Researcher: The target is a DNA ligase D 3'-phosphoesterase domain-containing protein: MARARFVVHEHAARRAGLHYDLRIEMDGVLKDWAFRKPPPIEPGVKRYGVQQEDHDLSWLDFEGEIKEGYGAGTMKIWDKGEYELLEMDKEKMVLRLYGSKLRGRYILLRFKDGWLFFKTGV

The starting design is a 90-residue minibinder: SEVRRRIEALIERFEREGGDSPSSFQRLVRDVERELKRAGVEPNEYLYEAFLIAAEYGEAVVDGEMTPALARRLQRRHVAALRRFAETLQ

Predicted complex (target, then binder):
């Protein structure tokens, strides 16, 4: 399976407050989920997030201040790396992440009005 | 605008339905998201705030930390942000 890229941004948004954006490269765009807490590094923790609009690939390496608009605030890279897509359907994505913090087998799972994100193994 | 009216109607439905049940709130979040996607509405700071309050709500449920007081507070904050967003649509 081909490897693609991912990034997690720590976003201190002026209006919305601190959150974490998981962005994965797929089909020429970044698929984007926002979480209130950091993505889980260890098994046994599930994060609930909401999917947002696709973002341009230029966000993969972005750090800095966003001065205007709905995302105004500061954005830092919290983790980045490559991933492999192991399984996918409309309700679930199984990923292998090769980040500095996020490493191993992860699931993004549709759950009610959002998504769960959690580590299942190495 | 038509999108503004639809969003306001969804808020009113939520409030009529008791306004504090988990299923009623989840339906509001889902139906608003559907309307925005259908209409292609650009997000702004109020909509972004509403999305993250919904994420905060879901996280508290998943972590087992939800209380009735917290649920009511987050639901009210979400609705307030959504109303401010709707005001920007006209």
């Amino acid at each position: 399976m081909a490897r693609a890229r991912f990034v997690v941004h720590e976003h201190a948004a002026r209006r919305a407050g601190l959150h974490y954006d998981l962005r994965i490269e797929m089909d020429g765009v970044l698929k984007d989920w926002a979480f209130r807490k950091p993505p889980p590094i260890e098994p046994g923790v599930k994060r609930y997030g909401v999917q947002q609009e696709d973002h341009d690939l230029s966000w993969l390496d972005f750090e800095g201040e966003i001065k205007e608009g709905y995302g105004a605030g500061t954005m830092k890279i919290w983790d980045k790396g490559e991933y492999e897509l192991l399984e996918m359907d409309k309700e679930k994505m199984v990923l292998r992440l090769y980040g500095s913090k996020l490493r191993g087998r992860y699931i993004l799972l549709r759950f009610k009005d959002g998504w769960l994100f959690f580590k299942t193994g190495v | 605008s038509e999108v503004r009216r639809r969003i306001e109607a969804l808020i009113e439905r939520f409030e009529r339905e008791g306004g504090d049940s988990p299923s009623s709130f989840q339906r509001l979040v889902r139906d608003v998201e559907r309307e925005l996607k259908r209409a292609g509405v650009e997000p702004n700071e109020y909509l972004y705030e509403a999305f993250l309050i919904a994420a905060e709500y879901g996280e508290a449920v998943v972590d087992g930390e939800m209380t009735p007081a917290l649920a009511r507070r987050l639901q009210r904050r979400h609705v307030a942000a959504l109303r401010r967003f709707a005001e920007t649509l006209q």

How does it sit?

Modeller: All structures and binding outcomes here are computed, not measured. The binder leans mainly on helix 3, whose Tyr48 and Leu52 lie against target Ala16 and His19. Its Glu49, Glu56, Glu59 and Asp63 form salt bridges with target Arg15, Arg36, Arg47 and Lys37, respectively. Helix 2 meets target Lys112 and Asp113. Each mutant is compared with the best design so far, the reference.

Researcher: Can isoleucine in place of Glu49 be regarded as beneficial for binding?

Modeller: No, it is predicted to be detrimental. Isoleucine cannot replace the salt bridge to target Arg15, which may be why, though the mutant cannot be placed reliably.

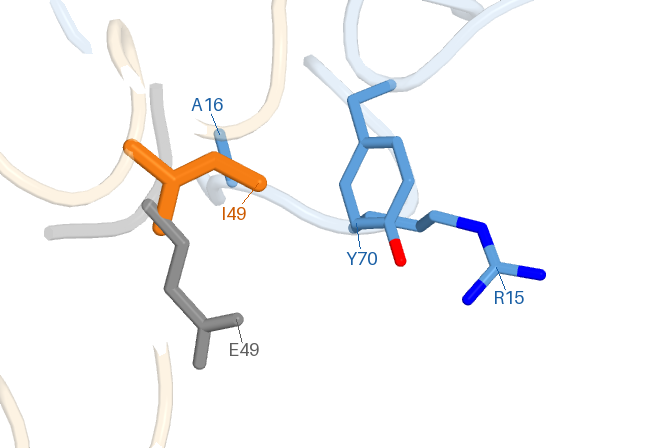
Isoleucine (orange) in place of binder Glu49 (gray), with target Arg15, Ala16 and Tyr70 (blue). Throughout, dashed lines are the polar contacts of just the one model drawn; the description keeps to bonds found in a majority of the models.

Researcher: Does the mutant with arginine in place of binder Tyr48 retain less affinity than the reference?

Modeller: No, it is predicted to hold far more, and becomes the reference. Arginine keeps the hydrogen bonds to target His11 and His19, adds one to Gln52 and pairs with Asp21, despite target Arg23 nearby. A flexible polar side chain may suit this polar patch better than a ring. Binder Glu45 also gains a salt bridge to target Arg14.

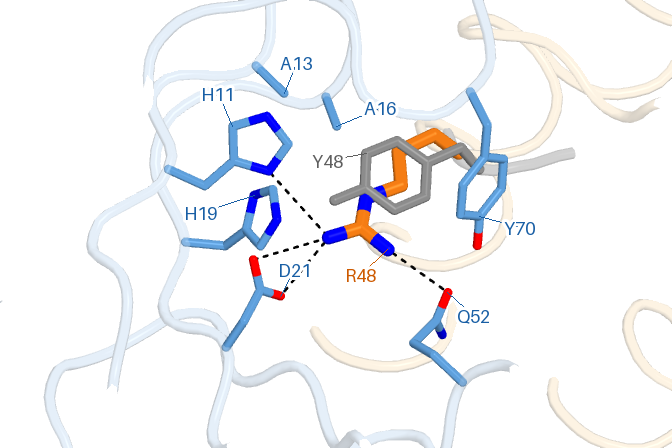
Arginine in place of binder Tyr48, with target His11, His19, Asp21 and Gln52.

Researcher: Give me a call on aspartate in place of Glu45 plus asparagine in place of Ala55: keep, cut, or indifferent?

Modeller: Cut; predicted binding worsens sharply, with no dependable pose. On helix 3, Glu45 reaches target Arg14, while Ala55 grazes target Ala34 and Val50. Shorter reach or added polar bulk could be responsible; the two cannot be separated.

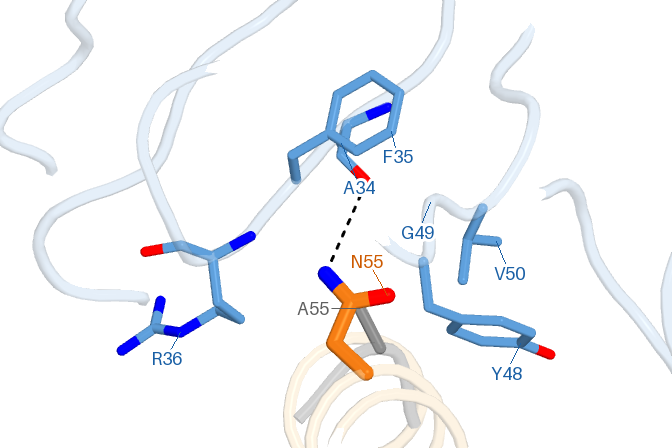
Asparagine in place of binder Ala55, with target Ala34, Arg36, Tyr48 and Val50.

Researcher: Is valine in place of Phe51 beneficial?

Modeller: Yes, predicted binding improves, making this the reference. The helix 3 ring rested on target Gln52 and Tyr70, which valine only brushes. Less bulk may let the binder settle, since its Pro22 now meets target Tyr48 and its Val62 meets target Lys46.

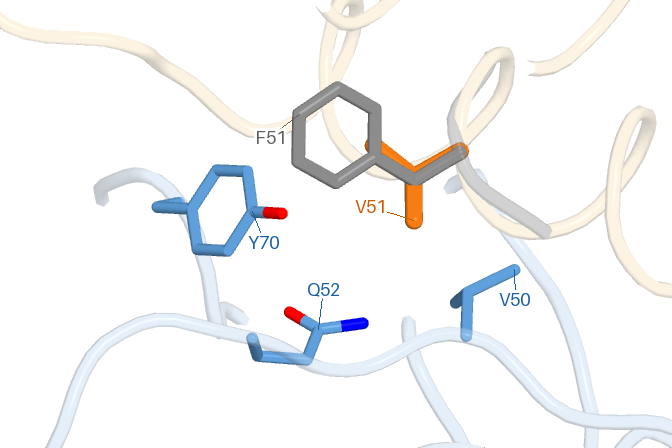
Valine in place of binder Phe51, with target Val50, Gln52 and Tyr70.

Researcher: Does affinity fall with methionine in place of binder Lys37 and leucine in place of Glu59?

Modeller: Yes, far less is predicted, and the placement is uncertain. Helix 2 loses the charge that paired with target Glu53, and helix 3 loses the carboxylate that engaged target Arg47 and the target Tyr48 backbone. Either loss could matter.

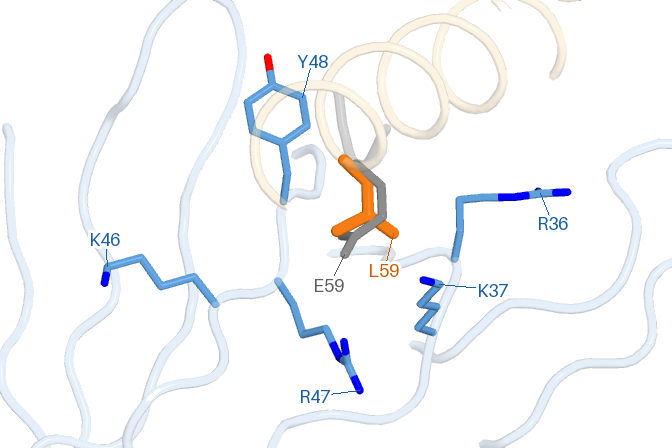
Leucine in place of binder Glu59, with target Lys37, Arg47 and Tyr48.

Researcher: Your call on tyrosine in place of Ser23?

Modeller: Indifferent; predicted binding is flat, so serine stays. This helix 2 residue hydrogen-bonds to target Asp113 and the Lys112 backbone. Tyrosine lies against both instead, without evident cost.

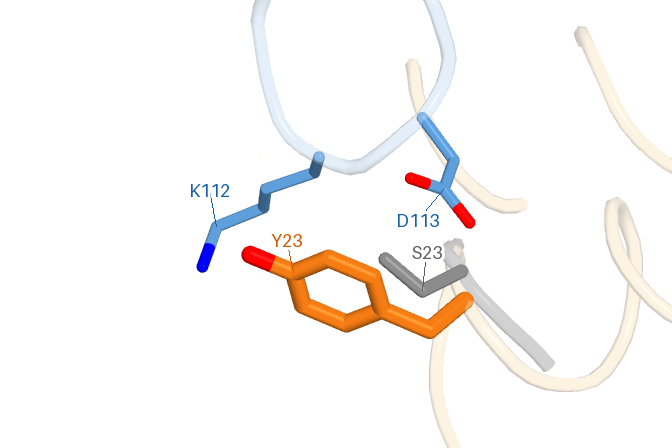
Tyrosine in place of binder Ser23, with target Lys112 and Asp113.

Researcher: Can aspartate in place of Asn44 be considered beneficial?

Modeller: No, it is predicted to be strongly detrimental. Asn44, in the loop before helix 3, skims target Gly69 and Tyr70; aspartate has no lasting contact. Distant binder Pro22 and Ser23 lose contacts too, suggesting altered seating.

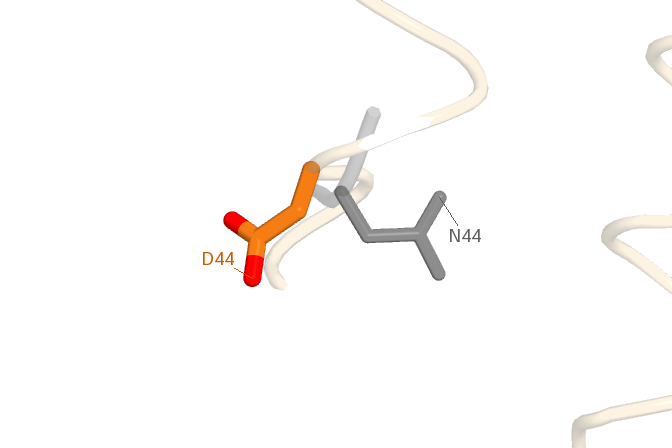
Aspartate in place of binder Asn44, with the old binder overlaid on the new pose.

Researcher: Does tyrosine in place of Arg30 leave less affinity?

Modeller: No, predicted affinity is about the same, and arginine stays. From helix 2 it lightly touches target Gln51 and Asp113. Tyrosine hydrogen-bonds to the Asp113 backbone, perhaps offset by binder Gln26 losing its bond to target Tyr48.

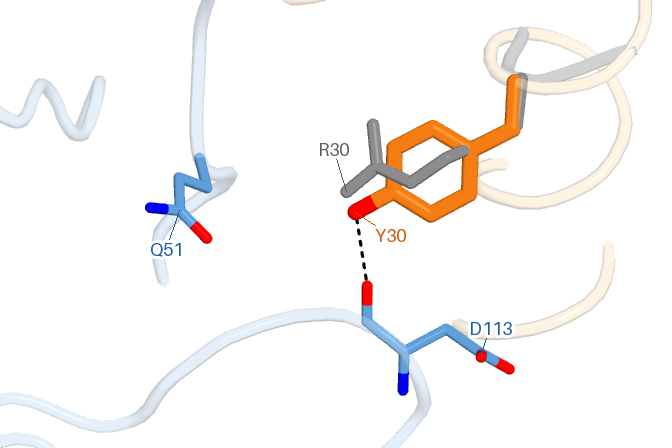
Tyrosine in place of binder Arg30, with target Gln51 and Asp113.

Researcher: Lysine in place of Leu52: keep, cut, or indifferent?

Modeller: Cut; modelled binding is far worse, and no trustworthy pose emerges. Leucine nestles against target Ala16, His19 and Arg36. Lysine probably fits less well and brings positive charge close to that arginine.

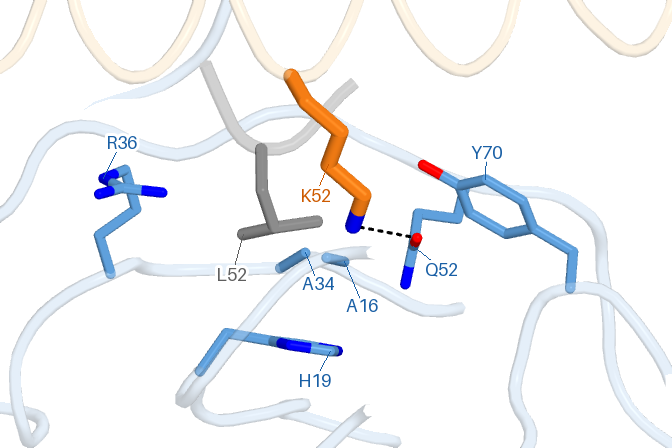
Lysine in place of binder Leu52, with target Ala16, His19 and Arg36.

Researcher: Does tryptophan in place of Asn44 benefit binding?

Modeller: No, a large loss is predicted. The ring meets target Glu53 rather than Gly69 and Tyr70, while binder Pro22 and Ser23 again lose contacts. The resemblance to aspartate suggests a problem of loop geometry.

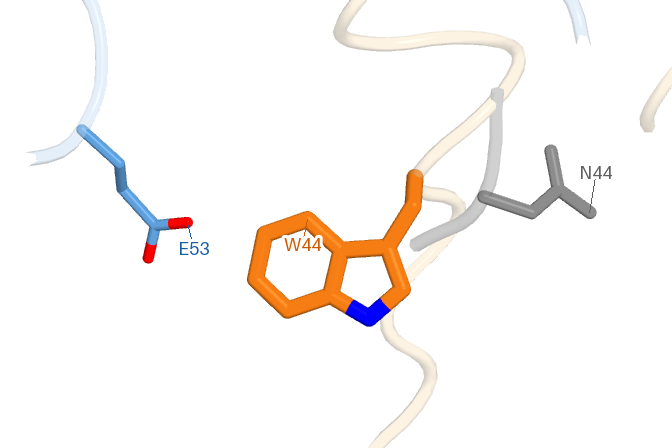
Tryptophan in place of binder Asn44, with target Glu53 and the old binder overlaid on the new pose.

Researcher: Does the mutant with glutamine in place of Leu47 retain less affinity?

Modeller: Yes, it is predicted to retain less. This helix 3 leucine rests against target Tyr70, whereas glutamine finds no stable partner. The ring seems to prefer a nonpolar neighbour here.

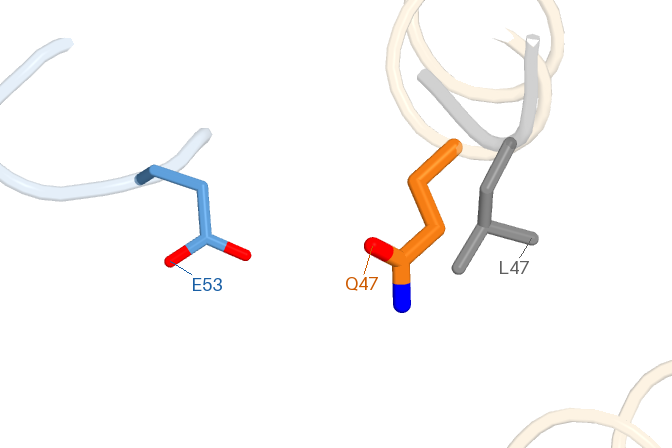
Glutamine in place of binder Leu47, with target Glu53 and the old binder overlaid on the new pose.

Researcher: What is the call on phenylalanine in place of Val62?

Modeller: Cut; predicted binding worsens. Late in helix 3, valine fits against target Lys46, Tyr48, Phe111 and Leu116. Phenylalanine loses target Tyr48, and helix 2 sheds contacts, so the ring may be too bulky.

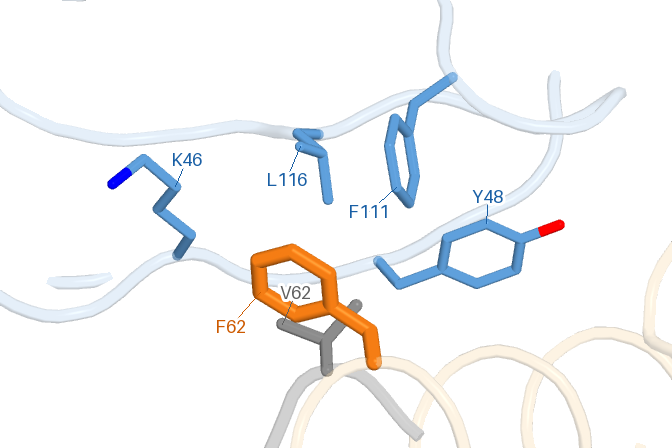
Phenylalanine in place of binder Val62, with target Lys46, Tyr48, Phe111 and Leu116.

Researcher: Are leucine in place of Gln26 and glutamine in place of Arg48 beneficial together?

Modeller: Yes, predicted binding improves, and this becomes the reference. On helix 2, Leu26 stays against target Val50 and Asp113 but gives up the hydrogen bond to target Tyr48. Binder Gln48 touches target Ala16 and Tyr70, without arginine's bonds to His19, Gln52 and Asp21. Binder Arg30 gains a hydrogen bond to the target Gln51 backbone. These contacts do not readily explain the gain, and neither mutation can be credited alone.

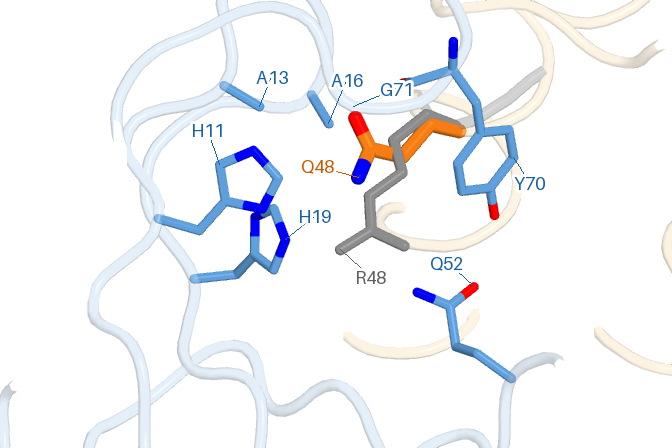
Glutamine in place of binder Arg48, with target Ala16, His19, Gln52 and Tyr70.

Researcher: Is affinity lower with tryptophan in place of Arg30?

Modeller: No, it is modelled as about equal, and the reference stands. The hydrogen bond to target Gln51 gives way to packing against Asp113.

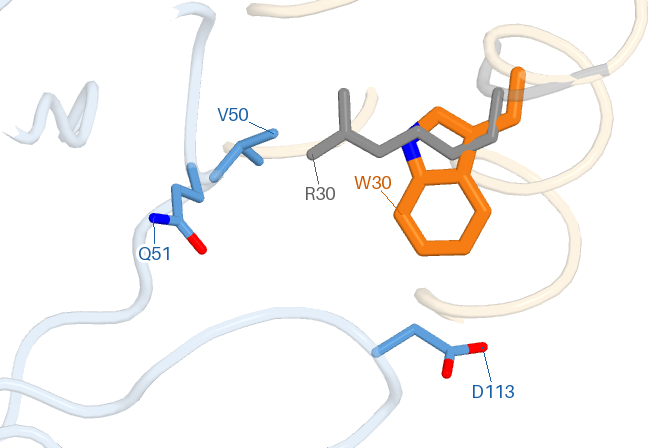
Tryptophan in place of binder Arg30, with target Val50, Gln51 and Asp113.

Researcher: Give me a call on glycine in place of Ser23.

Modeller: Indifferent; computed binding hardly moves, and serine remains. Glycine only grazes target Lys112 and Asp113, so serine's hydrogen bonds appear dispensable.

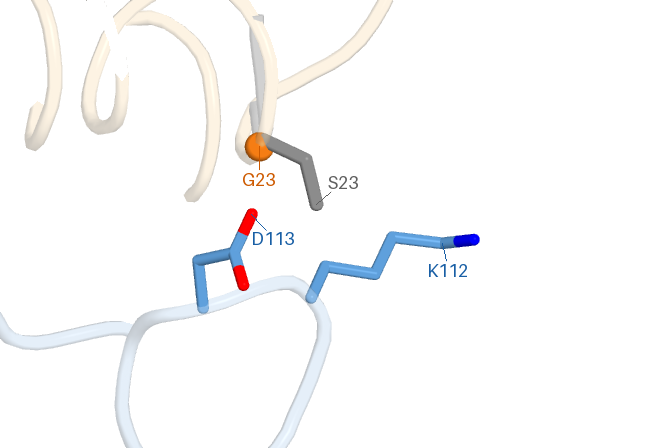
Glycine in place of binder Ser23, with target Lys112 and Asp113.

Researcher: Can arginine in place of Asn44 be regarded as beneficial?

Modeller: No, it is predicted to be detrimental. It gains a salt bridge to target Glu53, but binder Pro43 loses target Tyr70, and binder Glu45 loses target Arg14 and Arg15. Asparagine may serve by positioning its neighbours.

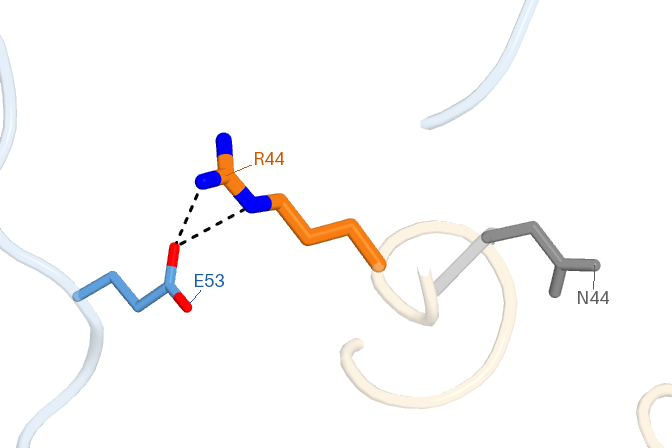
Arginine in place of binder Asn44, with target Glu53 and the old binder overlaid on the new pose.

Researcher: Does aspartate in place of Glu65 cost affinity?

Modeller: No, about the same is expected, so glutamate stays. This loop residue scarcely reaches target Lys37, and the shorter aspartate makes no consistent contact, so there is apparently little to lose.

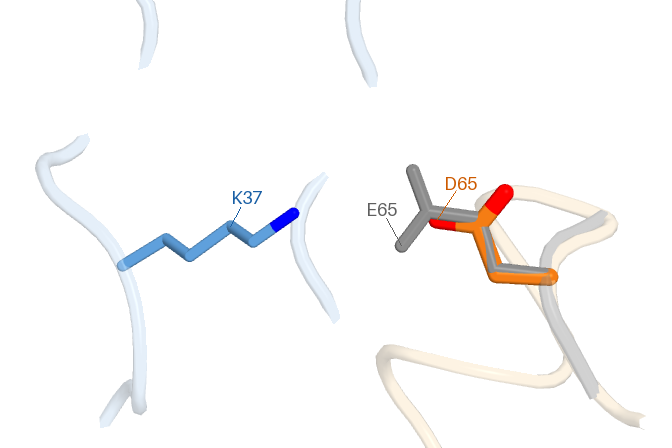
Aspartate in place of binder Glu65, with target Lys37.

Researcher: Keep, cut, or indifferent for asparagine in place of Arg30?

Modeller: Indifferent; predicted binding is flat, and the reference is unchanged. The bond to target Gln51 disappears with no steady replacement, suggesting it contributes little.

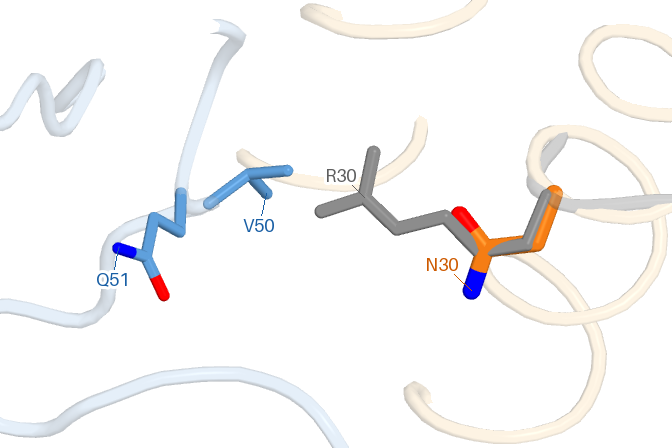
Asparagine in place of binder Arg30, with target Val50 and Gln51.

Researcher: Which design is best overall?

Modeller: The one with leucine in place of Gln26, glutamine in place of Tyr48 and valine in place of Phe51: SEVRRRIEALIERFEREGGDSPSSFLRLVRDVERELKRAGVEPNEYLQEAVLIAAEYGEAVVDGEMTPALARRLQRRHVAALRRFAETLQ

It is predicted to bind far better than the starting design, with a confidently modelled interface.

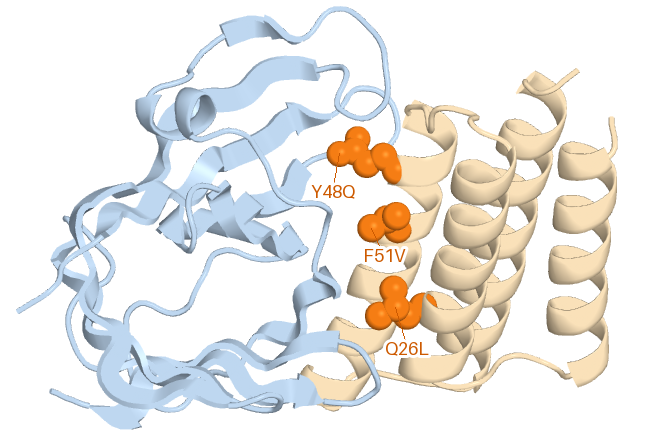
The final complex, with the target pale blue, the binder pale orange and the changed side chains as orange spheres.

Researcher: What does this target want from a binder?

Modeller: The predictions favor an acidic helix 3 facing the target's basic residues. Binder Glu49 has the most direct support; Glu45 and Glu59 are changed only in pairs, and the case for Glu56 and Asp63 rests on contacts. Among those charges, they favor aliphatic side chains: Leu47 against target Tyr70, Leu52 against target Ala16 and His19, and compact valines at 51 and 62. At binder position 48, arginine beats tyrosine, and glutamine paired with Leu26 does better still.

They also favor keeping binder Asn44 despite its light contact, while positions 23, 30 and 65 tolerate the substitutions tried. They argue against phenylalanine at 51 or 62, glutamine at 47, lysine at 52 and trading the charge at 49 for a nonpolar side chain.